# Binder design against branched-chain amino acid aminotransferase

The target is a protein annotated as a branched-chain amino acid aminotransferase, or possibly one domain of it.

Target sequence: MKKIVFLGLLLVAFVACKDSKNNEKPAQESTKEMAYASFGEKIDAENVLTTAQINEKYNNLKVGDTLDVKFTSKINSVCSKKGCWMRLDLGEEKEVMVKFKDYGFFMPLDAEGEVIVNGKAFVQETSVDELKHYAEDAGKSEEEIAKITEPSKTLSFVADGVLLKK

Starting minibinder, 88 residues: PVWEGYKSWEDFEKAVRILFYDYLNRYAENGDEIDLKRFFRRFLRKAAKKFGLKKEDMEEFYEEYVEGAEDDEIDEIFDEFLEWLRGR

Folding the sequences together gives this model.
């Protein structure tokens, strides 16, 4: 009787293994459930540009234009005070400055690793006058301020949602 | 109300919040420590100019909430500023 019961249980277990399919769904479902912490508006991990692809998009953006986009990158740094910005790697020693829509949400101060961001990509230009104003506000010397002679351009992004890989 | 030129308090608050955090981000961009008194004196000046707020009101807020504060209270003081503005 015990041998027949064990043989029957093994057959049921074998059938259950076949019925579970070798499909990626269970692994994908488990991975999705534990893969990301979400910040801001809920977004998904679909249709995500690679770091190289978003870098190329920035190469073609003009000041004044915006691009609605979702992309993945790695966090280089987060604002140490509130997490009110982060810098993401674009490769080629380039970064994008990411801010959060309306400052309605923030990243953890210890956030690191891979992210997916959804939002608006653009190139921010800061005029010489504005740069001098910021330098004055920061207490820079007149000599340091006088060296500011050209506007700056910053690769910029305003995220409405962020997925942080756990 | 100080938000008279906006659709709602929420739209005005959003504009004030954007000014504050954009300025804070510029101030802290290089990891510099924040001098709360210098930061707020300049922020309140910027806010007065941008939103047409009375200089006397900004001085009153500074004296009441900023002058005696410690540098780690910056977010708390900003939340107080929003509530204080709402009462105007």
């Amino acid at each position: 009787m015990k041998k027949i019961v064990f043989l029957g249980l093994l057959l049921v277990a074998f059938v259950a293994c076949k019925d579970s399919k070798n499909n990626e769904k269970p692994a994908q479902e488990s991975t999705k459930e534990m893969a990301y912490a979400s910040f801001g508006e809920k977004i998904d991990a679909e249709n995500v540009l690679t770091t190289a692809q978003i870098n190329e998009k920035y190469n073609n953006l003009k000041v004044g234009d915006t691009l609605d986009v979702k992309f993945t990158s790695k966090i280089n740094s987060v604002c140490s005070k509130k997490g009110c910005w982060m810098r993401l790697d674009l490769g080629e020693e380039k970064e994008v400055m990411v801010k959060f829509k309306d400052y309605g949400f923030f990243m953890p101060l210890d956030a690191e690793g891979e992210v997916i961001v959804n939002g608006k990509a653009f190139v921010q230009e800061t005029s010489v006058d504005e740069l001098k104003h910021y330098a004055e506000d920061a207490g820079k010397s007149e000599e340091e301020i006088a060296k500011i002679t050209e506007p700056s351009k910053t690769l910029s992004f305003v995220a409405d949602g962020v997925l942080l890989k756990k | 109300p100080v938000w008279e030129g906006y659709k709602s308090w929420e739209d005005f608050e959003k504009a004030v919040r954007i000014l504050f955090y954009d300025y804070l981000n510029r101030y802290a961009e290089n990891g510099d420590e924040i001098d709360l008194k210098r930061f707020f004196r300049r922020f309140l000046r910027k806010a007065a100019k941008k939103f047409g707020l009375k200089k006397e009101d900004m001085e009153e807020f500074y004296e009441e909430y900023v002058e005696g504060a410690e540098d780690d209270e910056i977010d708390e003081i900003f939340d107080e500023f929003l509530e204080w503005l709402r009462g105007r």

The target's site spans loops bearing Lys81, Lys82, Trp85 and Tyr103, strands bearing Met97, Lys99 and Thr126, and a helix bearing Tyr134 and Asp137. All structures and binding outcomes here are computed rather than measured. Every swap is made in the binder, on the best version so far, called the working design.

## 1. Asp22 and Lys46

True or false: swapping Asp22 to Asn and Lys46 to Arg changes predicted binding very little?

False; it deteriorates, and both swaps are dropped. Asn22 keeps the hydrogen bond to target Tyr103. Arg46 keeps the salt bridge to target Asp137 but loses a hydrogen bond to target His133. That loss may matter, though neither swap is tested alone.

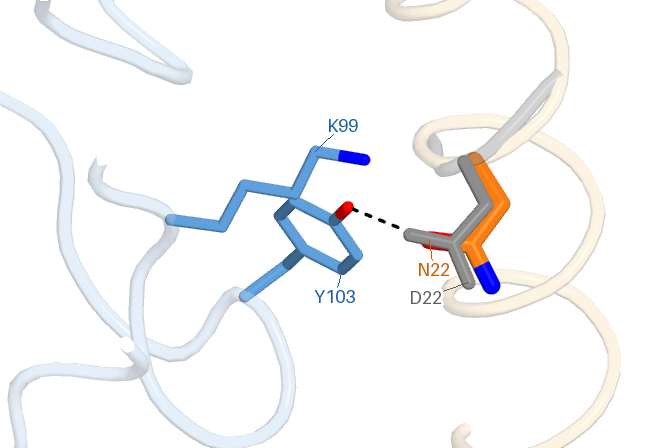
Asp22 to Asn, with the old side chain gray, the new one orange, and target Lys99 and Tyr103 blue. In every panel, a dashed line is a polar contact in that particular model; a bond that most other predictions lack is treated as absent in the text.

## 2. Asp75

Is swapping Asp75 to Tyr likely to hurt the interaction?

No, predicted binding stays about the same, so Asp75 remains. The ring rests against target Lys81 and Lys82, where aspartate only grazes the latter. Elsewhere contacts come and go, with binder Asn25 losing its hydrogen bond to target Tyr103.

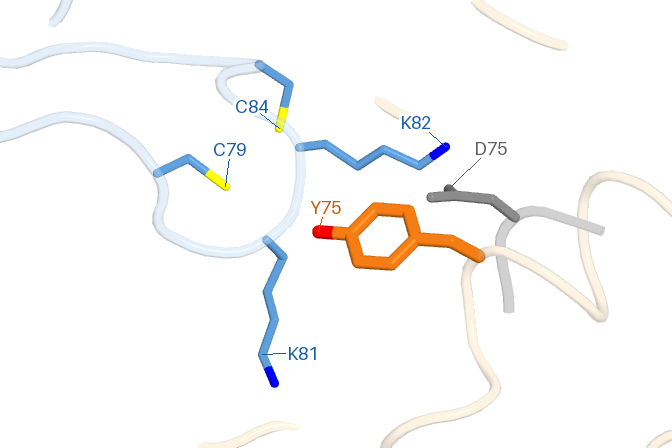
Asp75 to Tyr, with target Lys81, Lys82 and Cys84.

## 3. Tyr23 and Lys46

Does swapping Tyr23 to Ile and Lys46 to Arg improve or worsen binding?

It worsens predicted binding, and the working design stands. Both original residues make polar contacts with target Asp137. The variant cannot be placed reliably, so its contacts are unknown, but Arg46 is a suspect because it also appears in variant 1.

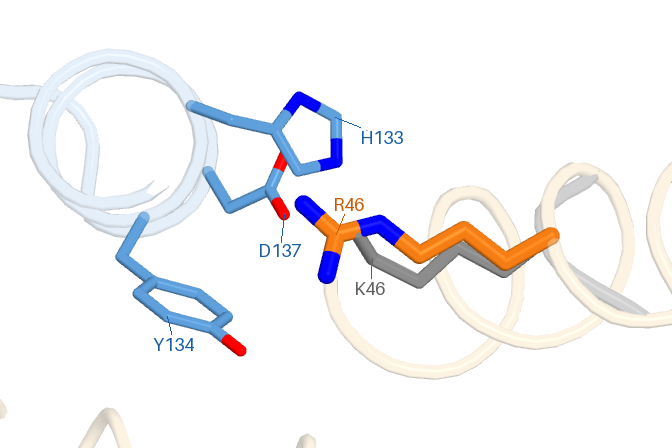
Lys46 to Arg, laid onto the earlier pose, with target His133, Tyr134 and Asp137.

## 4. Asn30 and Asp32

True or false: swapping Asn30 to Ile and Asp32 to Ile makes little difference?

False; predicted binding improves greatly, and this becomes the working design. Neither polar original holds a steady contact. Ile30, on the binder's first helix, now meets target Thr126, Leu131 and Tyr134, while Ile32, in the following loop, meets target Tyr134 and Ala135. Burying this largely nonpolar patch probably explains the gain, though the credit belongs to the pair.

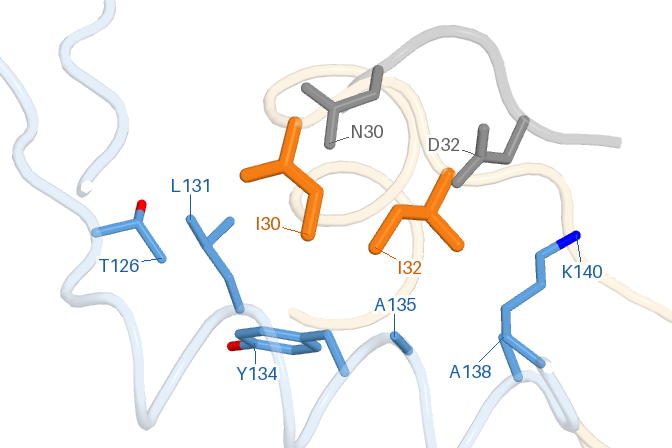
Asn30 to Ile and Asp32 to Ile, overlaid on the new pose, with target Thr126, Leu131, Tyr134 and Ala135.

## 5. Arg17 and Arg38

Would you expect swapping Arg17 to Tyr and Arg38 to Lys to hurt?

Yes, predicted binding is far worse, and neither is kept. Tyr17 trades packing against target Tyr103 for contacts with target Lys82 and Phe106. Arg38 lies along target Asp137, Ala138 and Gly139, a stretch the shorter lysine hardly reaches. Either change could be responsible.

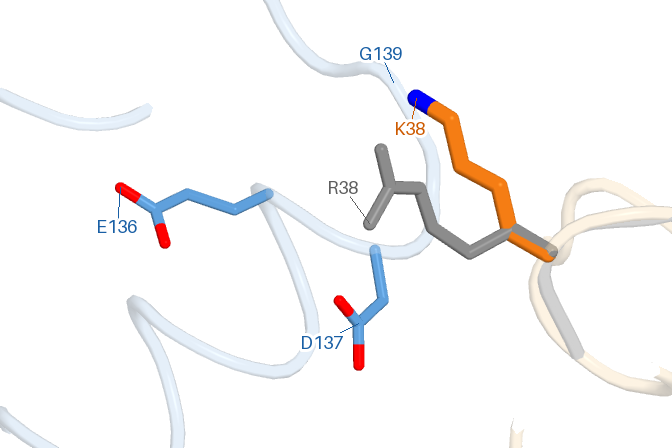
Arg38 to Lys, overlaid on the new pose, with target Glu136, Asp137 and Gly139.

## 6. Arg42

Is binding better or worse after swapping Arg42 to Val?

It is predicted to be better, and Val42 joins the working design. This second-helix position gives up its salt bridge to target Asp137 but still packs there, and binder Ile34 gains contact with target Ala138. A compact side chain may let the target helix settle more snugly.

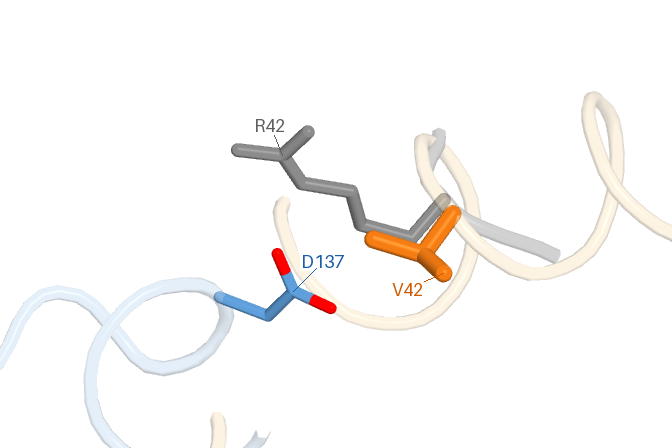
Arg42 to Val, with target Asp137.

## 7. Tyr23 and Asp79

True or false: swapping Tyr23 to Ile and Asp79 to Ala leaves predicted binding much the same?

True, and neither is adopted. Position 23 loses contact with target Tyr134, and position 79 its salt bridge to target Lys82. A new bridge from binder Arg45 to target Asp137 may compensate.

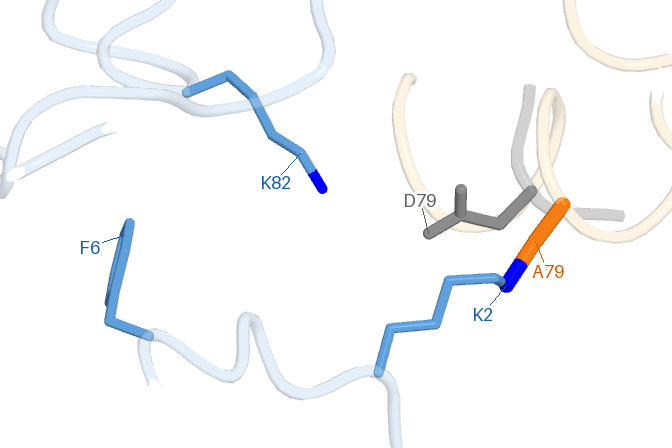
Asp79 to Ala, with target Lys2, Phe6 and Lys82.

## 8. Glu33

Is swapping Glu33 to Asn likely to weaken the interaction?

No, modelled binding holds level, and Glu33 stays. Either loop residue only brushes target Ala138 and Lys140, suggesting that the charge contributes little.

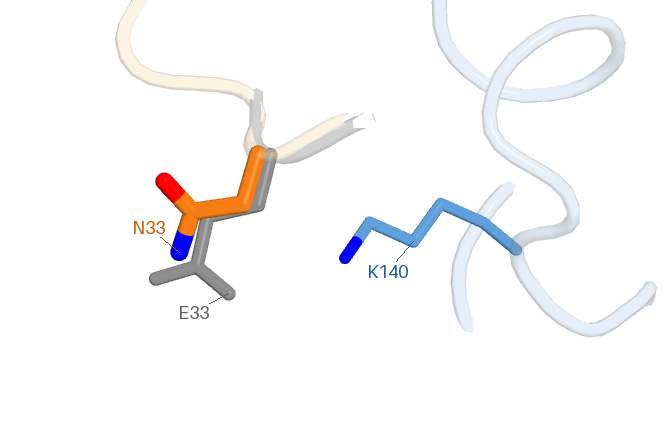
Glu33 to Asn, with target Lys140.

## 9. Glu73

Does swapping Glu73 to Gln help or harm binding?

Neither; the prediction looks neutral, and the swap is set aside. The pose shifts, but this fourth-helix position has no lasting target contact before or after.

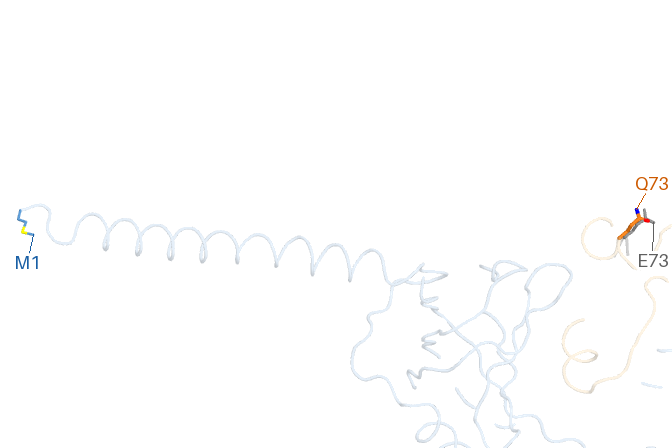
Glu73 to Gln, with target Met1.

## 10. Glu13 and Asn25

True or false: swapping Glu13 to Asp and Asn25 to Ser hardly alters predicted binding?

True, so the working design stands. Position 13 stays out of steady contact. Ser25 keeps the hydrogen bond to target Tyr103 and adds one to target Lys99. Binder Asp22 exchanges its bond to that tyrosine for a salt bridge to that lysine, apparently an even trade overall.

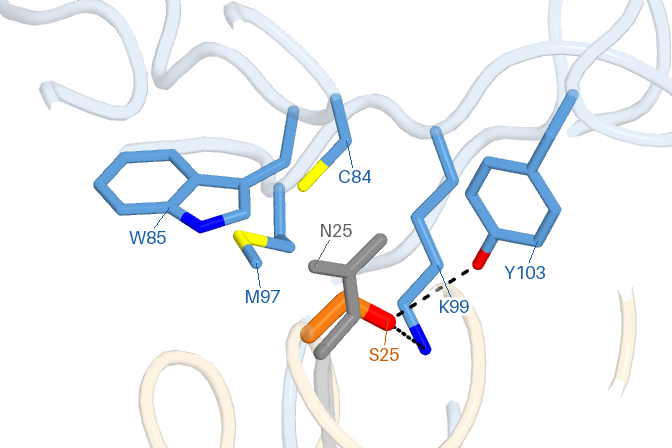
Asn25 to Ser, with target Trp85, Lys99 and Tyr103.

## 11. Tyr23 and Asp75

Should swapping Tyr23 to Leu and Asp75 to Ile hurt the interaction?

No, it is predicted to help, and both are carried forward. Leu23 largely withdraws from target Tyr134. Ile75 lies against target Lys81 and Lys82, as aspartate does in the working design. Elsewhere, binder Asn25 gains contact with target Trp85, binder Leu36 with target Lys81, and binder Arg38 with the backbone of target Asp137. The pair may improve the overall fit, but neither swap's share is clear.

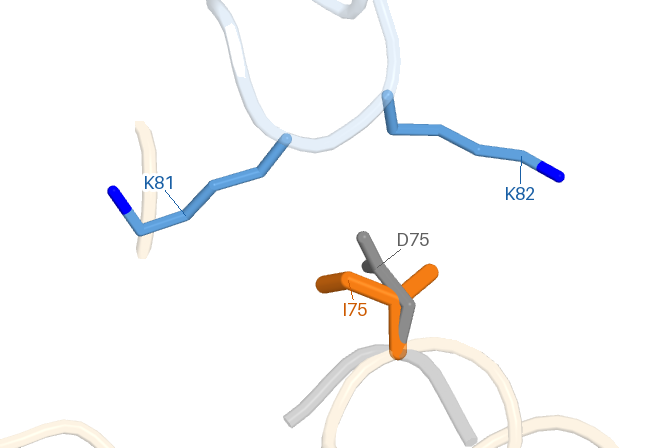
Asp75 to Ile, with target Lys81 and Lys82.

## 12. Ile34

Does swapping Ile34 to Lys strengthen or weaken binding?

It weakens predicted binding, so Ile34 stays. Both residues touch target Ala138, but binder Arg38 loses its hydrogen bonds to the backbone of target Asp137 and Ala138. The added positive charge may push that arginine aside.

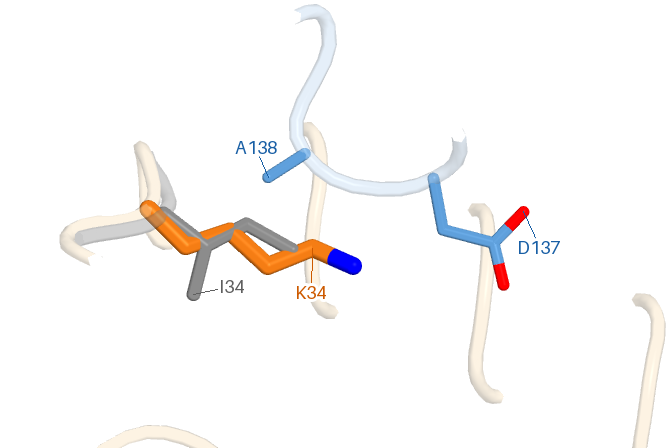
Ile34 to Lys, with target Asp137 and Ala138.

## 13. Tyr21 and Asn25

True or false: swapping Tyr21 to Phe and Asn25 to Phe has little effect on predicted binding?

True, and neither is retained. Phe21 keeps tyrosine's contacts with target Lys82, Cys84, Tyr103 and Phe106, so the hydroxyl seems dispensable. Phe25 loses hydrogen bonds to target Cys84 and Tyr103, perhaps offset by packing that now extends to target Met97.

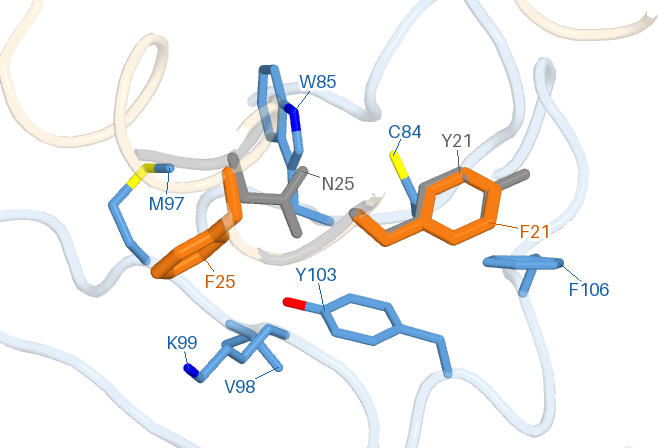
Tyr21 to Phe and Asn25 to Phe, with target Trp85, Met97, Tyr103 and Phe106.

## 14. Phe78

Is swapping Phe78 to Tyr likely to impair binding?

No, the prediction is essentially unchanged, and Phe78 remains. Neither ring steadily engages the target, so the added hydroxyl has no evident partner there.

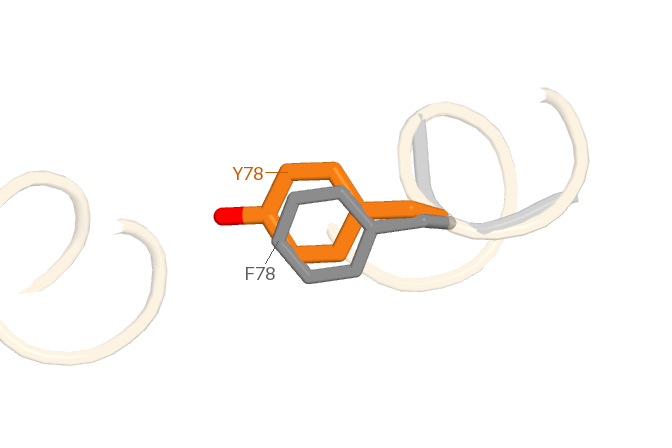
Phe78 to Tyr, overlaid on the new pose, with no target residue near enough to draw.

## 15. Ala28

Does swapping Ala28 to Ser improve or worsen binding?

Neither; computed binding is similar, and Ala28 stays. Both residues sit against target Trp85 and bond through their backbone to target Arg87. Serine adds a hydrogen bond to the tryptophan, which may only repay the cost of shedding water.

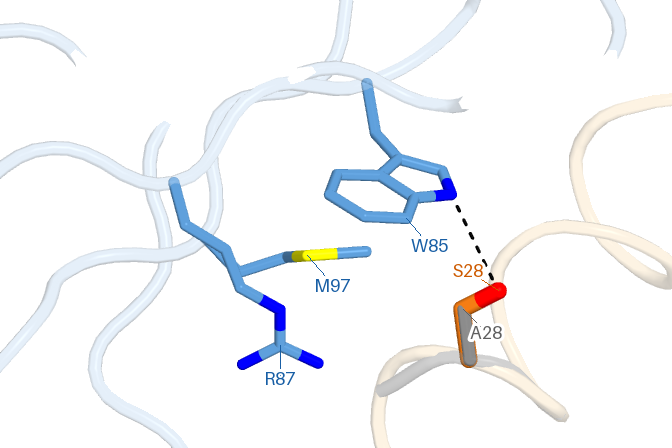
Ala28 to Ser, with target Trp85, Arg87 and Met97.

## 16. Ala28 and Ile30

True or false: swapping Ala28 to Asp and Ile30 to Leu changes predicted binding very little?

True, so neither is taken up. Asp28 adds a salt bridge to target Lys81 and a hydrogen bond to target Trp85, while Leu30 covers the same patch as isoleucine. Losses elsewhere, including binder Ile32's contact with target Ala135, may cancel the gains.

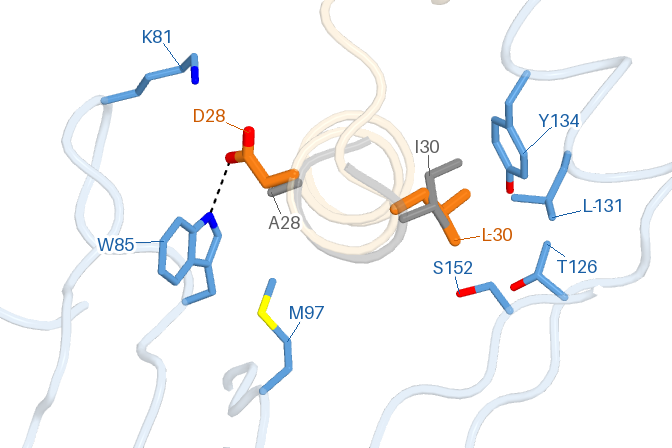
Ala28 to Asp and Ile30 to Leu, with target Lys81, Trp85, Leu131 and Tyr134.

## 17. Asp22 and Arg26

Would swapping Asp22 to Glu and Arg26 to Ala be expected to hurt?

No, predicted binding is about level, and the working design stands. Glu22 still touches target Tyr103, and Ala26 target Tyr134, but hydrogen bonds to both tyrosines and to target Thr126 disappear. New contacts from binder Glu29 to target Gln124 and Thr154 may make up the difference.

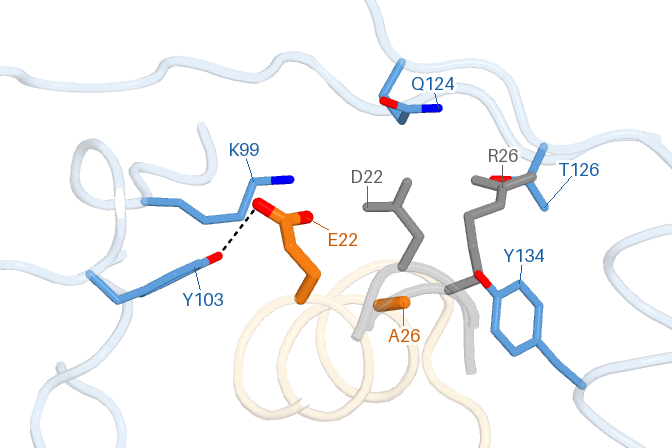
Asp22 to Glu and Arg26 to Ala, with target Tyr103, Thr126 and Tyr134.

## 18. Asp22 and Ala28

Is binding better or worse after swapping Asp22 to Glu and Ala28 to Val?

Neither; the prediction is neutral, and both are left out. Glu22 loses the hydrogen bond and most contact with target Tyr103, while Val28 keeps alanine's contacts and also reaches target Met97. Both positions appear tolerant.

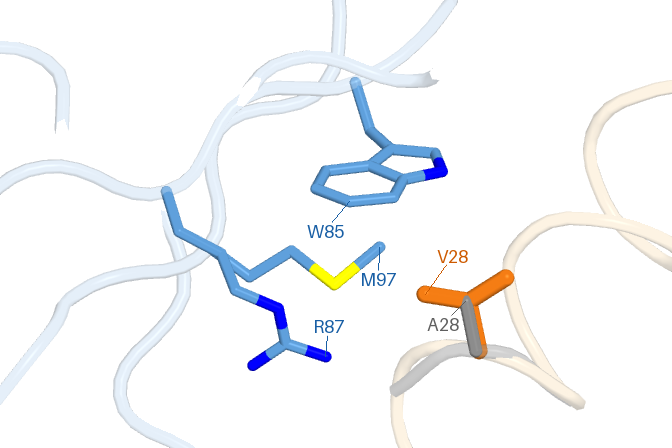
Ala28 to Val, with target Trp85, Arg87 and Met97.

## What this target wants from a binder

The best design is variant 11, predicted to bind far better than the start, with a confidently modelled interface. It carries Tyr23 to Leu, Asn30 to Ile, Asp32 to Ile, Arg42 to Val and Asp75 to Ile.

Final sequence: PVWEGYKSWEDFEKAVRILFYDLLNRYAEIGIEIDLKRFFRVFLRKAAKKFGLKKEDMEEFYEEYVEGAEDDEIIEIFDEFLEWLRGR

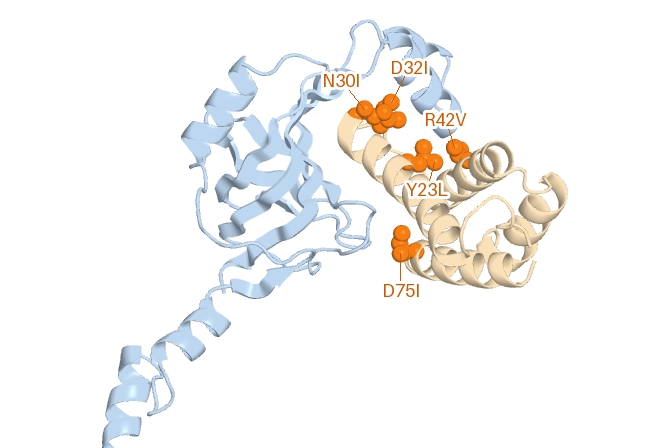
The final complex, with the target pale blue, the binder pale orange and side chains that differ from the start as orange spheres.

Above all, the predictions favor aliphatic side chains at binder positions 30 and 32, covering the patch around target Tyr134. They also favor compact Val42 against target Asp137, and Leu23 together with Ile75. The rest of the modelled interface includes an aromatic ring at binder position 21 against the target loops, and binder Ile34, Arg38 and Lys46 around the end of the target helix.

The predictions argue against lysine at binder position 34, Tyr17 combined with Lys38, and, less certainly, Arg46. Binder positions 25 and 28 accept varied side chains, but extra hydrogen bonds or salt bridges there bring no clear predicted gain in the variants tried.